The target is a DUF7793 domain-containing protein from Leeia, and the sequence used may represent a single domain of it. The binding site centres on a helical stretch rich in leucines and aromatic residues, with loops alongside.

Target sequence: MRPRVWLGADGIVRVDHGNDPLITLEDIQWAVTRQQELADCPCPVIVFGSGRPSVPPEVKRYLSGPALCGVTSALAYVLEGWYLHHLFRLSLLYNRPQIPCFAFSNEPDAVAWLQRYLTPPARQAG

Starting 65-residue minibinder: VFLDESFEKLLSAALEYVLLGLAGNSDEEFDAFQEKQAGEPYREMSEEERRRFREAVREYARENA

A model of the two together, with the target as the first chain:
Amino acid sequence: MRPRVWLGADGIVRVDHGNDPLITLEDIQWAVTRQQELADCPCPVIVFGSGRPSVPPEVKRYLSGPALCGVTSALAYVLEGWYLHHLFRLSLLYNRPQIPCFAFSNEPDAVAWLQRYLTPPARQAG
Amino acid sequence: VFLDESFEKLLSAALEYVLLGLAGNSDEEFDAFQEKQAGEPYREMSEEERRRFREAVREYARENA
């Protein structure tokens, strides 16, 4: 199932996979394409998740590789549930992505953390 | 949020180890625990992967002390 992808008024792209998602490589690639259509990249991103995701090996390789380096300046995960939050935090400490990543239990904390990665307003001539 | 069953076993066993207050124990004690609780996923890890994983678990323990 394709995730919801939108650009918030704060300049942060949000991606919501919903509960217990089956995440395909096609869904991730589509989300990245949507991000590039919505914002000047690289840009900060929040990913929402709950439940227990199903992540195929090719998706894991894609996300742990360099694919996001030119697209995403920092990636914050907002994860419901104590178990998923802590498990994912440990995963990030082990599989250190090339971009800044961190896990949060709520969206306001993620937004606060991402402020340092927002591109300051600049000339937007096309 | 990108977990498969094998990786989840590694992380769940490591989380249990920290919650039991064992993060200060030797590398050998950690390895024995992980081999028992996570099983094949940990046994198949290279020495370099194990070193990185143990360091990640220690850092996690410091953050959540």

The binder initially rests its first and fourth helices against target residues from Trp82 to Tyr94. All structures and changes in binding described here are computational predictions, not experimental observations. Substitutions are always in the binder, and each variant is compared with its parent, the best design up to that point.

## Variant 1: positions 2 and 14

Phe2Tyr alters an N-terminal loop residue that packs on the target's Phe88, and Ala14Ile enlarges a first-helix residue that grazes the target's Leu90. The variant ranks worse. It cannot be docked reliably, so the added hydroxyl and the added bulk both remain possible causes.

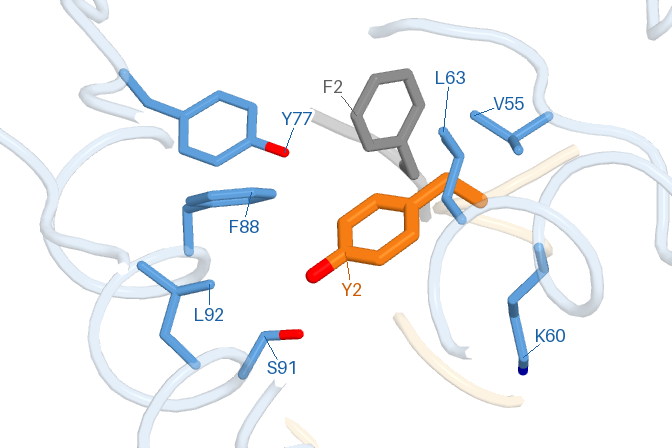
Phe2Tyr overlaid on the parent's pose near target Val55, Lys60 and Phe88, with the old side chain gray, the new one orange and target residues blue. Throughout, dashed lines are the polar contacts of just the one model drawn; a bond that most other predictions lack is treated as absent in the text.

## Variant 2: positions 1 and 2

Val1Ser replaces a residue that brushes the target's Val55, Tyr77 and Phe88, while Phe2Leu removes the ring lying against Phe88. This pair ranks better and becomes the parent. Ser1 has no persistent partner and Leu2 only skims the target's Lys60, so the contacts do not explain the gain.

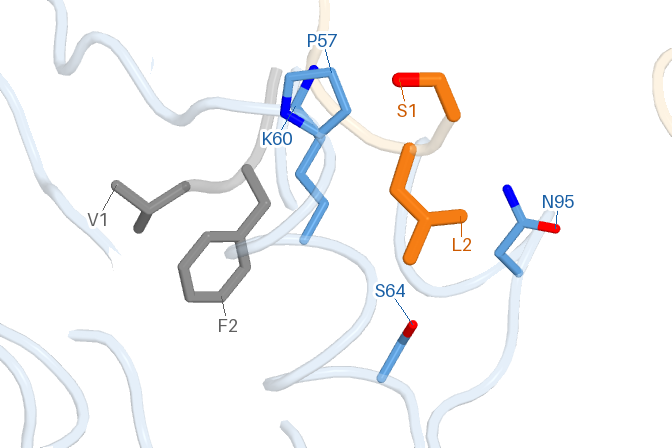
Phe2Leu and Val1Ser near target Pro57 and Lys60, with the earlier binder overlaid on the variant's pose.

## Variant 3: position 3

Leu3Phe changes a loop residue that rests on the target's Phe88. The result ranks better and is carried forward. Phe3 spreads across the target's Leu87, Phe88 and Ser91. Elsewhere, binder Ser1 gains a backbone hydrogen bond to Ser54, Leu2 meets Val55 and Val57 meets Leu90, although Glu8 loses its salt bridge to the target's Arg52. The broader ring probably fills this hydrophobic patch more fully and steadies the N-terminus.

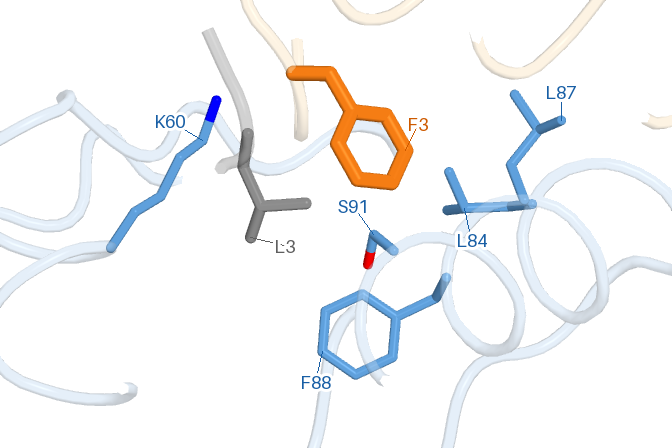
Leu3Phe beside target Leu87, Phe88 and Ser91.

## Variant 4: positions 2 and 53

Leu2Phe is combined with Phe53Val. In this parent, Leu2 forms a backbone hydrogen bond with the target's Pro53 and packs among Pro53, Val55, Leu84 and Phe88, while binder Phe53, in the fourth helix, leans on Tyr94. The variant ranks far worse, with no dependable binding pose. A ring may no longer fit beside Phe3, or valine may leave a gap against Tyr94.

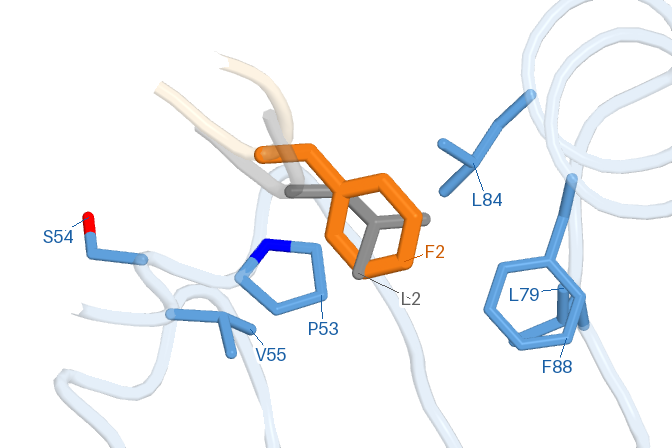
Leu2Phe among target Pro53, Val55, Leu84 and Phe88.

## Variant 5: positions 60, 63 and 64

Tyr60Leu, Glu63Met and Asn64Tyr remodel the end of the fourth helix. Tyr60 hydrogen-bonds to the target's His86 and packs on His86, Leu90 and Leu93. Glu63 forms a salt bridge with Arg89 and touches Leu93, and Asn64 hydrogen-bonds to Arg89.

Together the substitutions rank far better, and all three are kept. Leu60 sits on the target's Arg89, Leu90 and Leu93, and Met63 reaches Leu93 and Phe102. Tyr64 packs on His86 and hydrogen-bonds to both His86 and Arg89. Binder Phe53 also picks up Leu90, while Leu19 leaves Trp82. The likely advantage is wider nonpolar coverage with the polar partners still satisfied, though no one substitution can be credited.

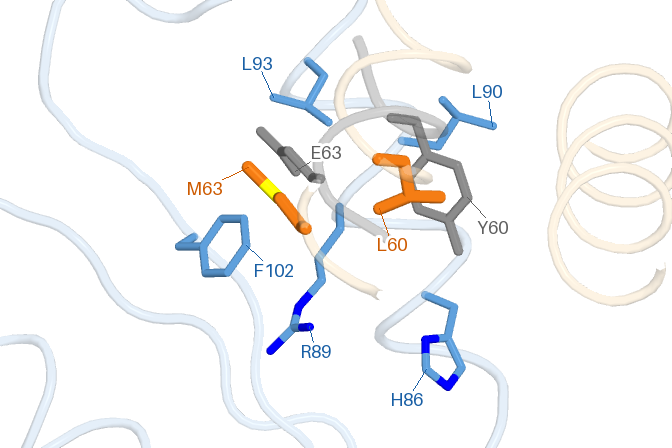
Tyr60Leu and Glu63Met facing target His86, Arg89, Leu90, Leu93 and Phe102.

## Variant 6: positions 11, 49 and 52

Leu11Phe, Glu49Leu and Arg52Phe are made together. Leu11, in the first helix, packs on the target's Leu87, Leu90 and Ser91. In the fourth helix, Glu49 grazes Tyr94, while binder Arg52 lies against Tyr94 and hydrogen-bonds to its backbone and to Asn95. The combination ranks far worse and has no credible pose. Crowding at position 11 or loss of the arginine's hydrogen bonds could be responsible.

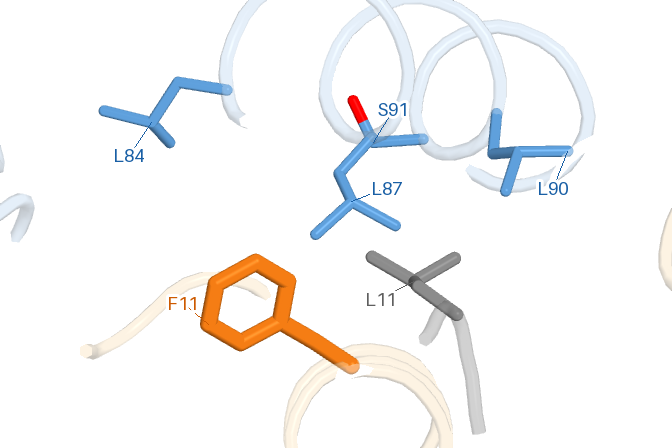
Leu11Phe near target Leu87, Leu90 and Ser91.

## Variant 7: positions 7 and 64

Phe7Leu removes a first-helix ring from the target's Ser91 and Tyr94, and Tyr64Glu replaces the partner of His86 and Arg89. Here the ranking is far worse. Glu64 keeps the His86 contacts and forms a salt bridge with Arg89, but Leu7 scarcely reaches Ser91 and misses Tyr94. Binder Leu60 also loses Leu93, while Leu19 regains Trp82. The new charge pair apparently cannot offset the lost packing.

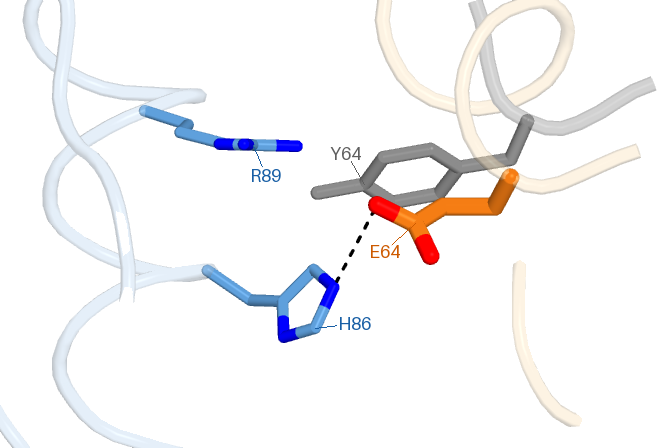
Tyr64Glu beside target His86 and Arg89.

## Variant 8: position 2

Leu2Met changes a residue that now packs on the target's Val55 and Leu84 and hydrogen-bonds through its backbone to Pro53 and Lys60. The variant ranks about level with the parent, which is retained. Met2 keeps both bonds and packs on the target's Pro53, Leu79, Leu84 and Phe88, suggesting that either aliphatic side chain can serve here.

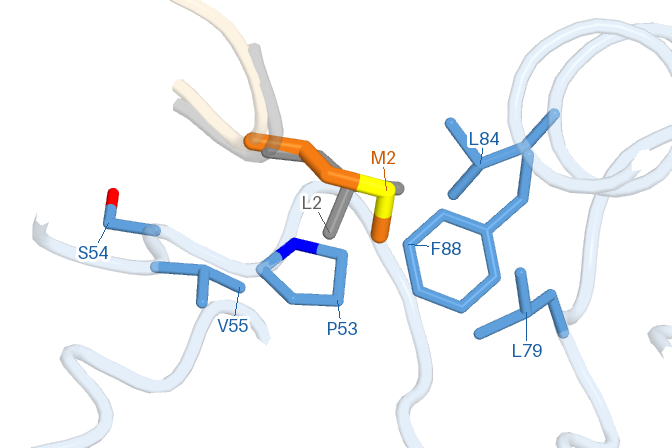
Leu2Met among target Pro53, Val55, Leu79, Leu84 and Phe88.

## Variant 9: position 60

Leu60Glu introduces an acid where leucine packs on the target's Arg89, Leu90 and Leu93. It ranks far worse, and the model finds no convincing pose. Although Arg89 is close, burying a carboxylate against the target's leucines probably costs more than a salt bridge could return.

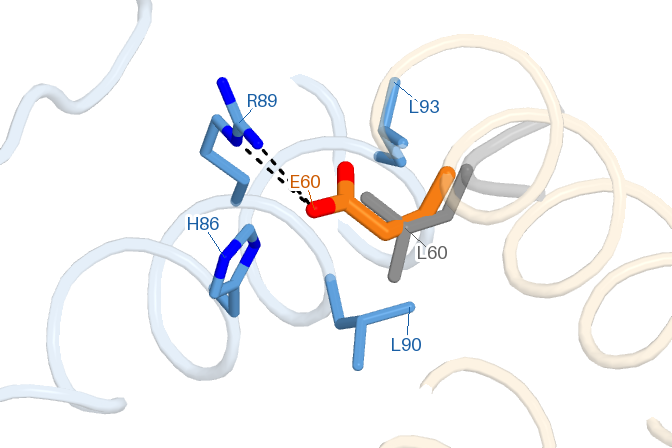
Leu60Glu facing target His86, Arg89, Leu90 and Leu93.

## Variant 10: positions 11, 14 and 60

Leu11Ile, Ala14Glu and Leu60Tyr all alter neighbours of the target's Leu90. Leu11 also contacts Leu87 and Ser91, Ala14 makes only a glancing contact, and Leu60 also contacts Arg89 and Leu93. The variant ranks far worse and cannot be placed with confidence. Earlier parents accommodate Tyr60, so the branching at 11 or the charge at 14 may matter, as may crowding between Tyr60 and Tyr64.

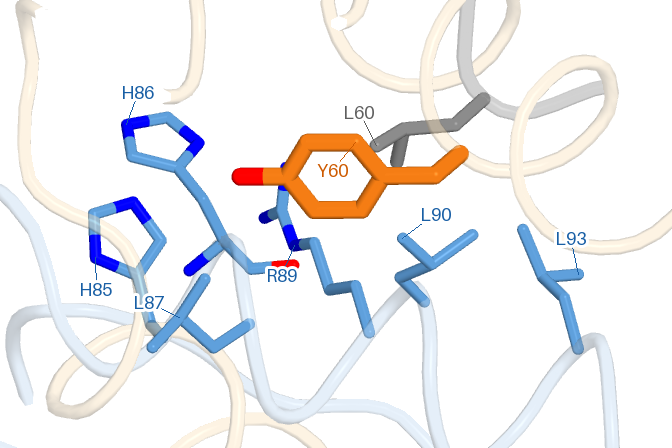
Leu60Tyr overlaid on the parent's pose near target His86, Arg89, Leu90 and Leu93.

## Variant 11: positions 7 and 60

Phe7Met and Leu60Ile keep both positions hydrophobic, the first facing the target's Ser91 and Tyr94 and the second Arg89, Leu90 and Leu93. This pairing ranks worse. Ile60 has the same partners as leucine, but Met7 holds only Tyr94, and binder Phe53 loses Leu90. Shape therefore seems to matter as well as hydrophobicity, at one position or both.

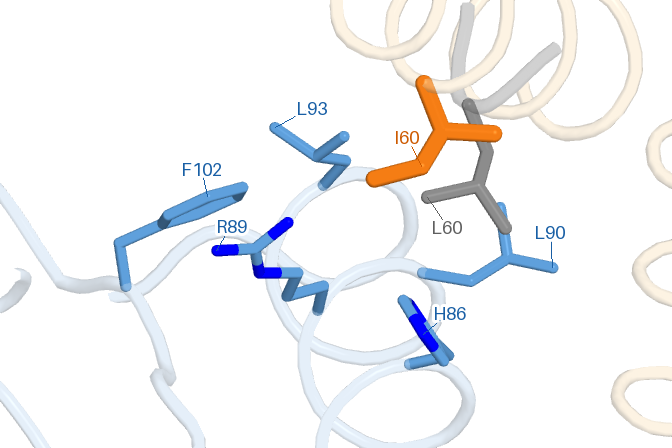
Leu60Ile against target Arg89, Leu90 and Leu93.

## Variant 12: positions 19, 56 and 64

Leu19Ile, Ala56Lys and Tyr64Trp come together. Leu19 has no lasting target contact, Ala56 packs on the target's Leu93 and Tyr94, and Tyr64 engages His86 and Arg89. The outcome is far worse than the parent, with no reliable pose. A long, charged lysine may not fit the space alanine occupies, and tryptophan lacks the tyrosine hydroxyl, but these effects cannot be separated.

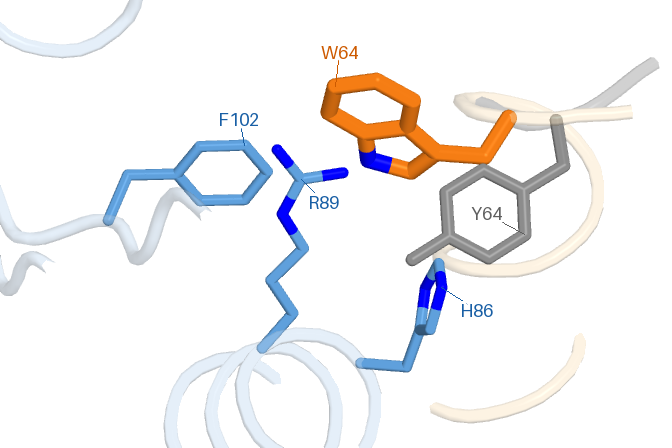
Tyr64Trp overlaid on the parent's pose near target His86, Arg89 and Phe102.

## Variant 13: positions 45 and 60

Met45Gly removes a loop side chain from the target's Tyr94, and Leu60Pro replaces the contact with Arg89, Leu90 and Leu93. The two rank far worse, leaving the pose undetermined. Proline may distort the fourth helix, and both substitutions give up nonpolar surface.

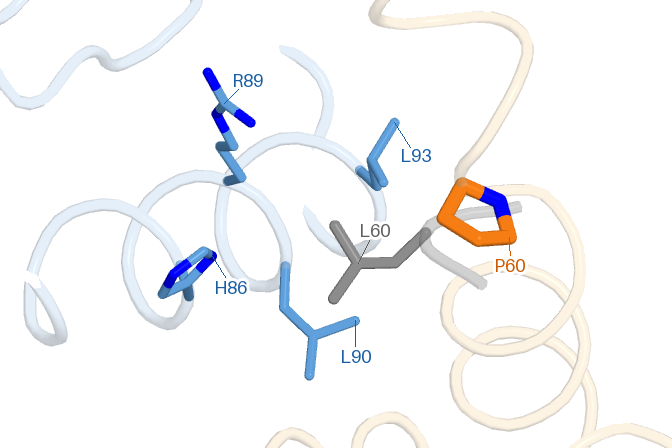
Leu60Pro overlaid on the parent's pose near target Arg89, Leu90 and Leu93.

## Variant 14: position 1

Ser1Pro changes the first residue, which makes backbone hydrogen bonds with the target's Ser54 and Val55. The ranking is essentially unchanged, and serine stays. Pro1 preserves the bond to Val55, which suggests that the Ser54 bond and the serine hydroxyl are dispensable.

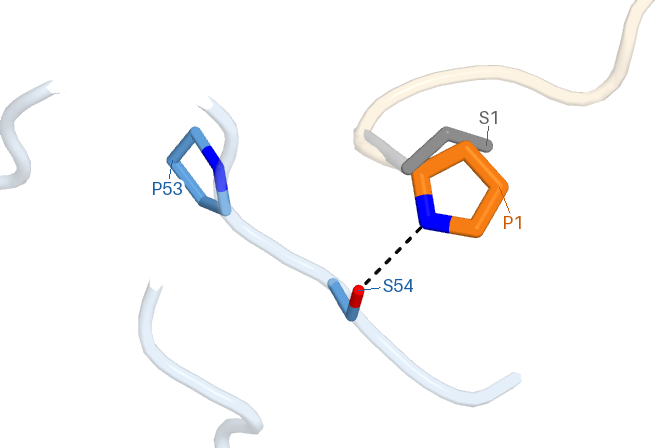
Ser1Pro beside target Pro53 and Ser54.

## Variant 15: position 64

Tyr64Asp replaces the ring that packs on the target's His86 and hydrogen-bonds to His86 and Arg89. On its own, this substitution ranks worse. Asp64 hydrogen-bonds to His86 and forms a salt bridge with Arg89, and binder Leu19 regains Trp82, but the packing on His86 disappears. As with Glu64, an acid seems a poor exchange for the aromatic ring.

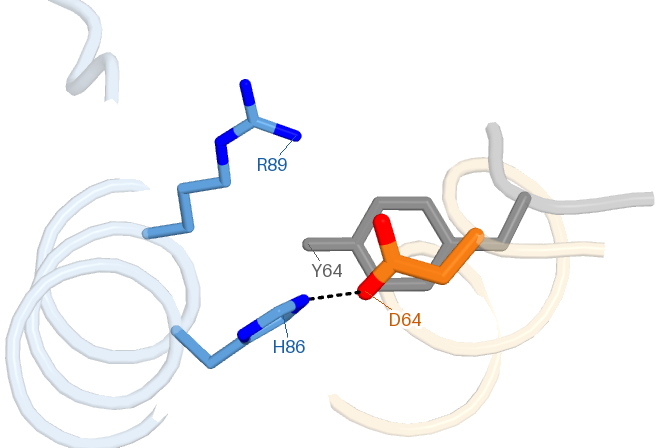
Tyr64Asp beside target His86 and Arg89.

## Variant 16: positions 11, 45 and 63

Leu11Phe, Met45Trp and Met63Tyr each introduce a ring. Leu11 packs on the target's Leu87, Leu90 and Ser91, Met45 on Tyr94, and Met63 on Leu93 and Phe102. The variant ranks far worse. Phe11 trades Leu87 for Tyr94, Trp45 stays on Tyr94, and Tyr63 keeps only Phe102. Binder Ser1, Leu2 and Phe7 lose Ser54, Leu84 and Ser91, respectively, while Glu8 regains the target's Arg52 and Leu19 regains Trp82. The combined bulk probably shifts the binder out of its close fit.

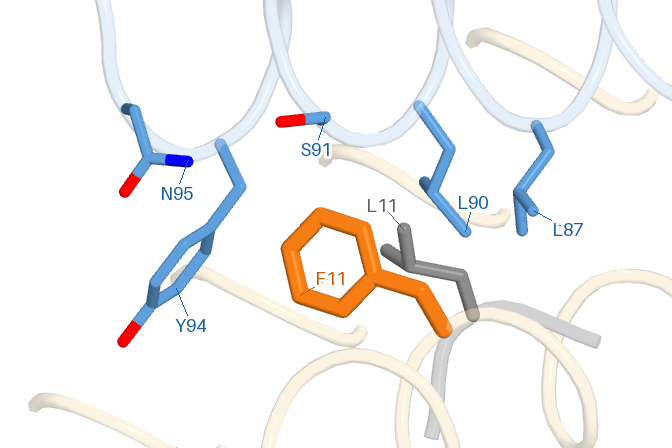
Leu11Phe among target Leu87, Leu90, Ser91 and Tyr94.

## Variant 17: position 11

Leu11Met alone changes the contact with the target's Leu87, Leu90 and Ser91. Conservative as it looks, it ranks far worse. Met11 packs on Leu90 and Tyr94 but misses Leu87 and Ser91, and the binder's N-terminus loses contacts with Ser54 and Leu84. Since Phe11 also misses Leu87, leucine's particular branched shape is likely to be what seats this helix.

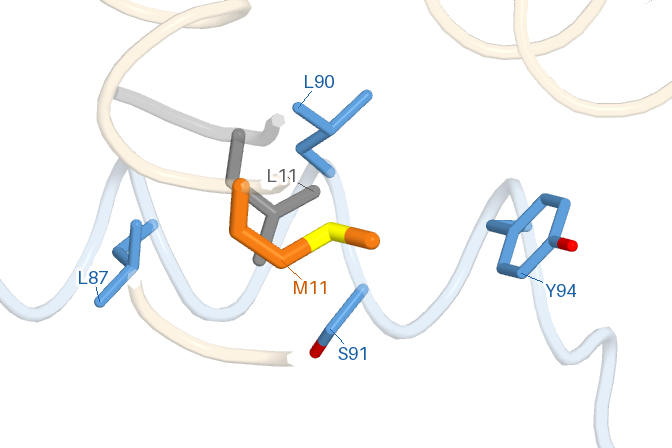
Leu11Met among target Leu87, Leu90, Ser91 and Tyr94.

## Variant 18: positions 1 and 2

Ser1Val accompanies Leu2Ser. Ser1 makes backbone bonds with the target's Ser54 and Val55, while Leu2 bonds with Pro53 and Lys60 and packs on Val55 and Leu84. The pair ranks far worse. Val1 packs on the target's Leu79 and Phe88 in place of its backbone bonds, Ser2 retains only the Pro53 bond, and Leu19 regains Trp82. Moving the hydrophobic side chain along by one residue appears to undo the pairing with the target loop.

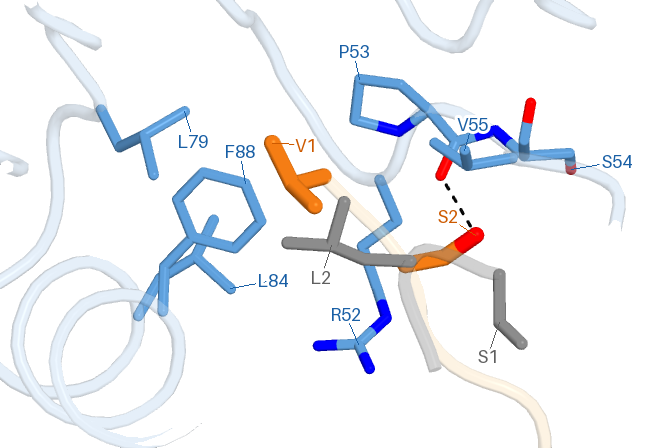
Leu2Ser and Ser1Val near target Pro53, Ser54, Val55, Leu79, Leu84 and Phe88.

## The final design and the target's preferences

The best design overall is variant 5, which carries Val1Ser, Phe2Leu, Leu3Phe, Tyr60Leu, Glu63Met and Asn64Tyr. It ranks far better than the starting binder, and its interface is predicted with confidence.

Final sequence: SLFDESFEKLLSAALEYVLLGLAGNSDEEFDAFQEKQAGEPYREMSEEERRRFREAVRELARMYA

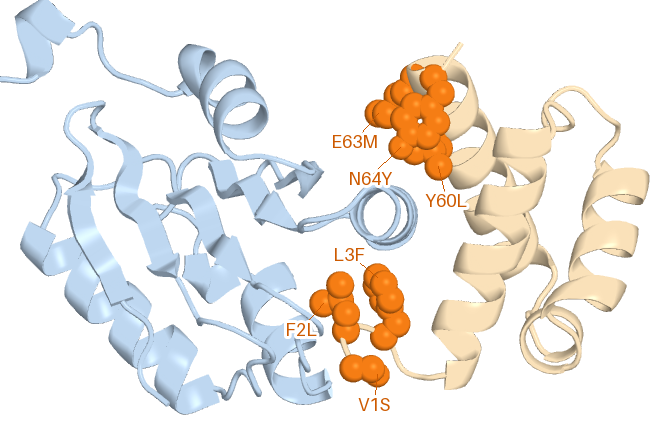
The final complex, with the target pale blue, the binder pale orange and side chains that differ from the start shown as orange spheres.

The predictions favor closely fitted hydrophobic residues over the target's Leu87, Phe88, Leu90, Leu93 and Tyr94. At the binder's N-terminus, they favor serine or proline at 1 and leucine or methionine at 2, which preserve backbone pairing with the target's Pro53 and Val55, followed by phenylalanine at 3. In the first helix, leucine is preferred at 11, even over methionine. Phe7 also appears worth keeping, though it is never changed alone.

In the fourth helix, the favored combination is Leu60 on the target's leucines, Met63 reaching Phe102, and Tyr64 both packing and hydrogen-bonding at His86, with a further bond to Arg89. Binder Met45, Arg52, Phe53 and Ala56 surround the target's Tyr94. Their individual importance is unresolved, but every variant that alters one ranks far worse. The predictions argue against acids at 60 or 64, despite the nearby Arg89, and against adding several bulky side chains to a surface that is already well filled.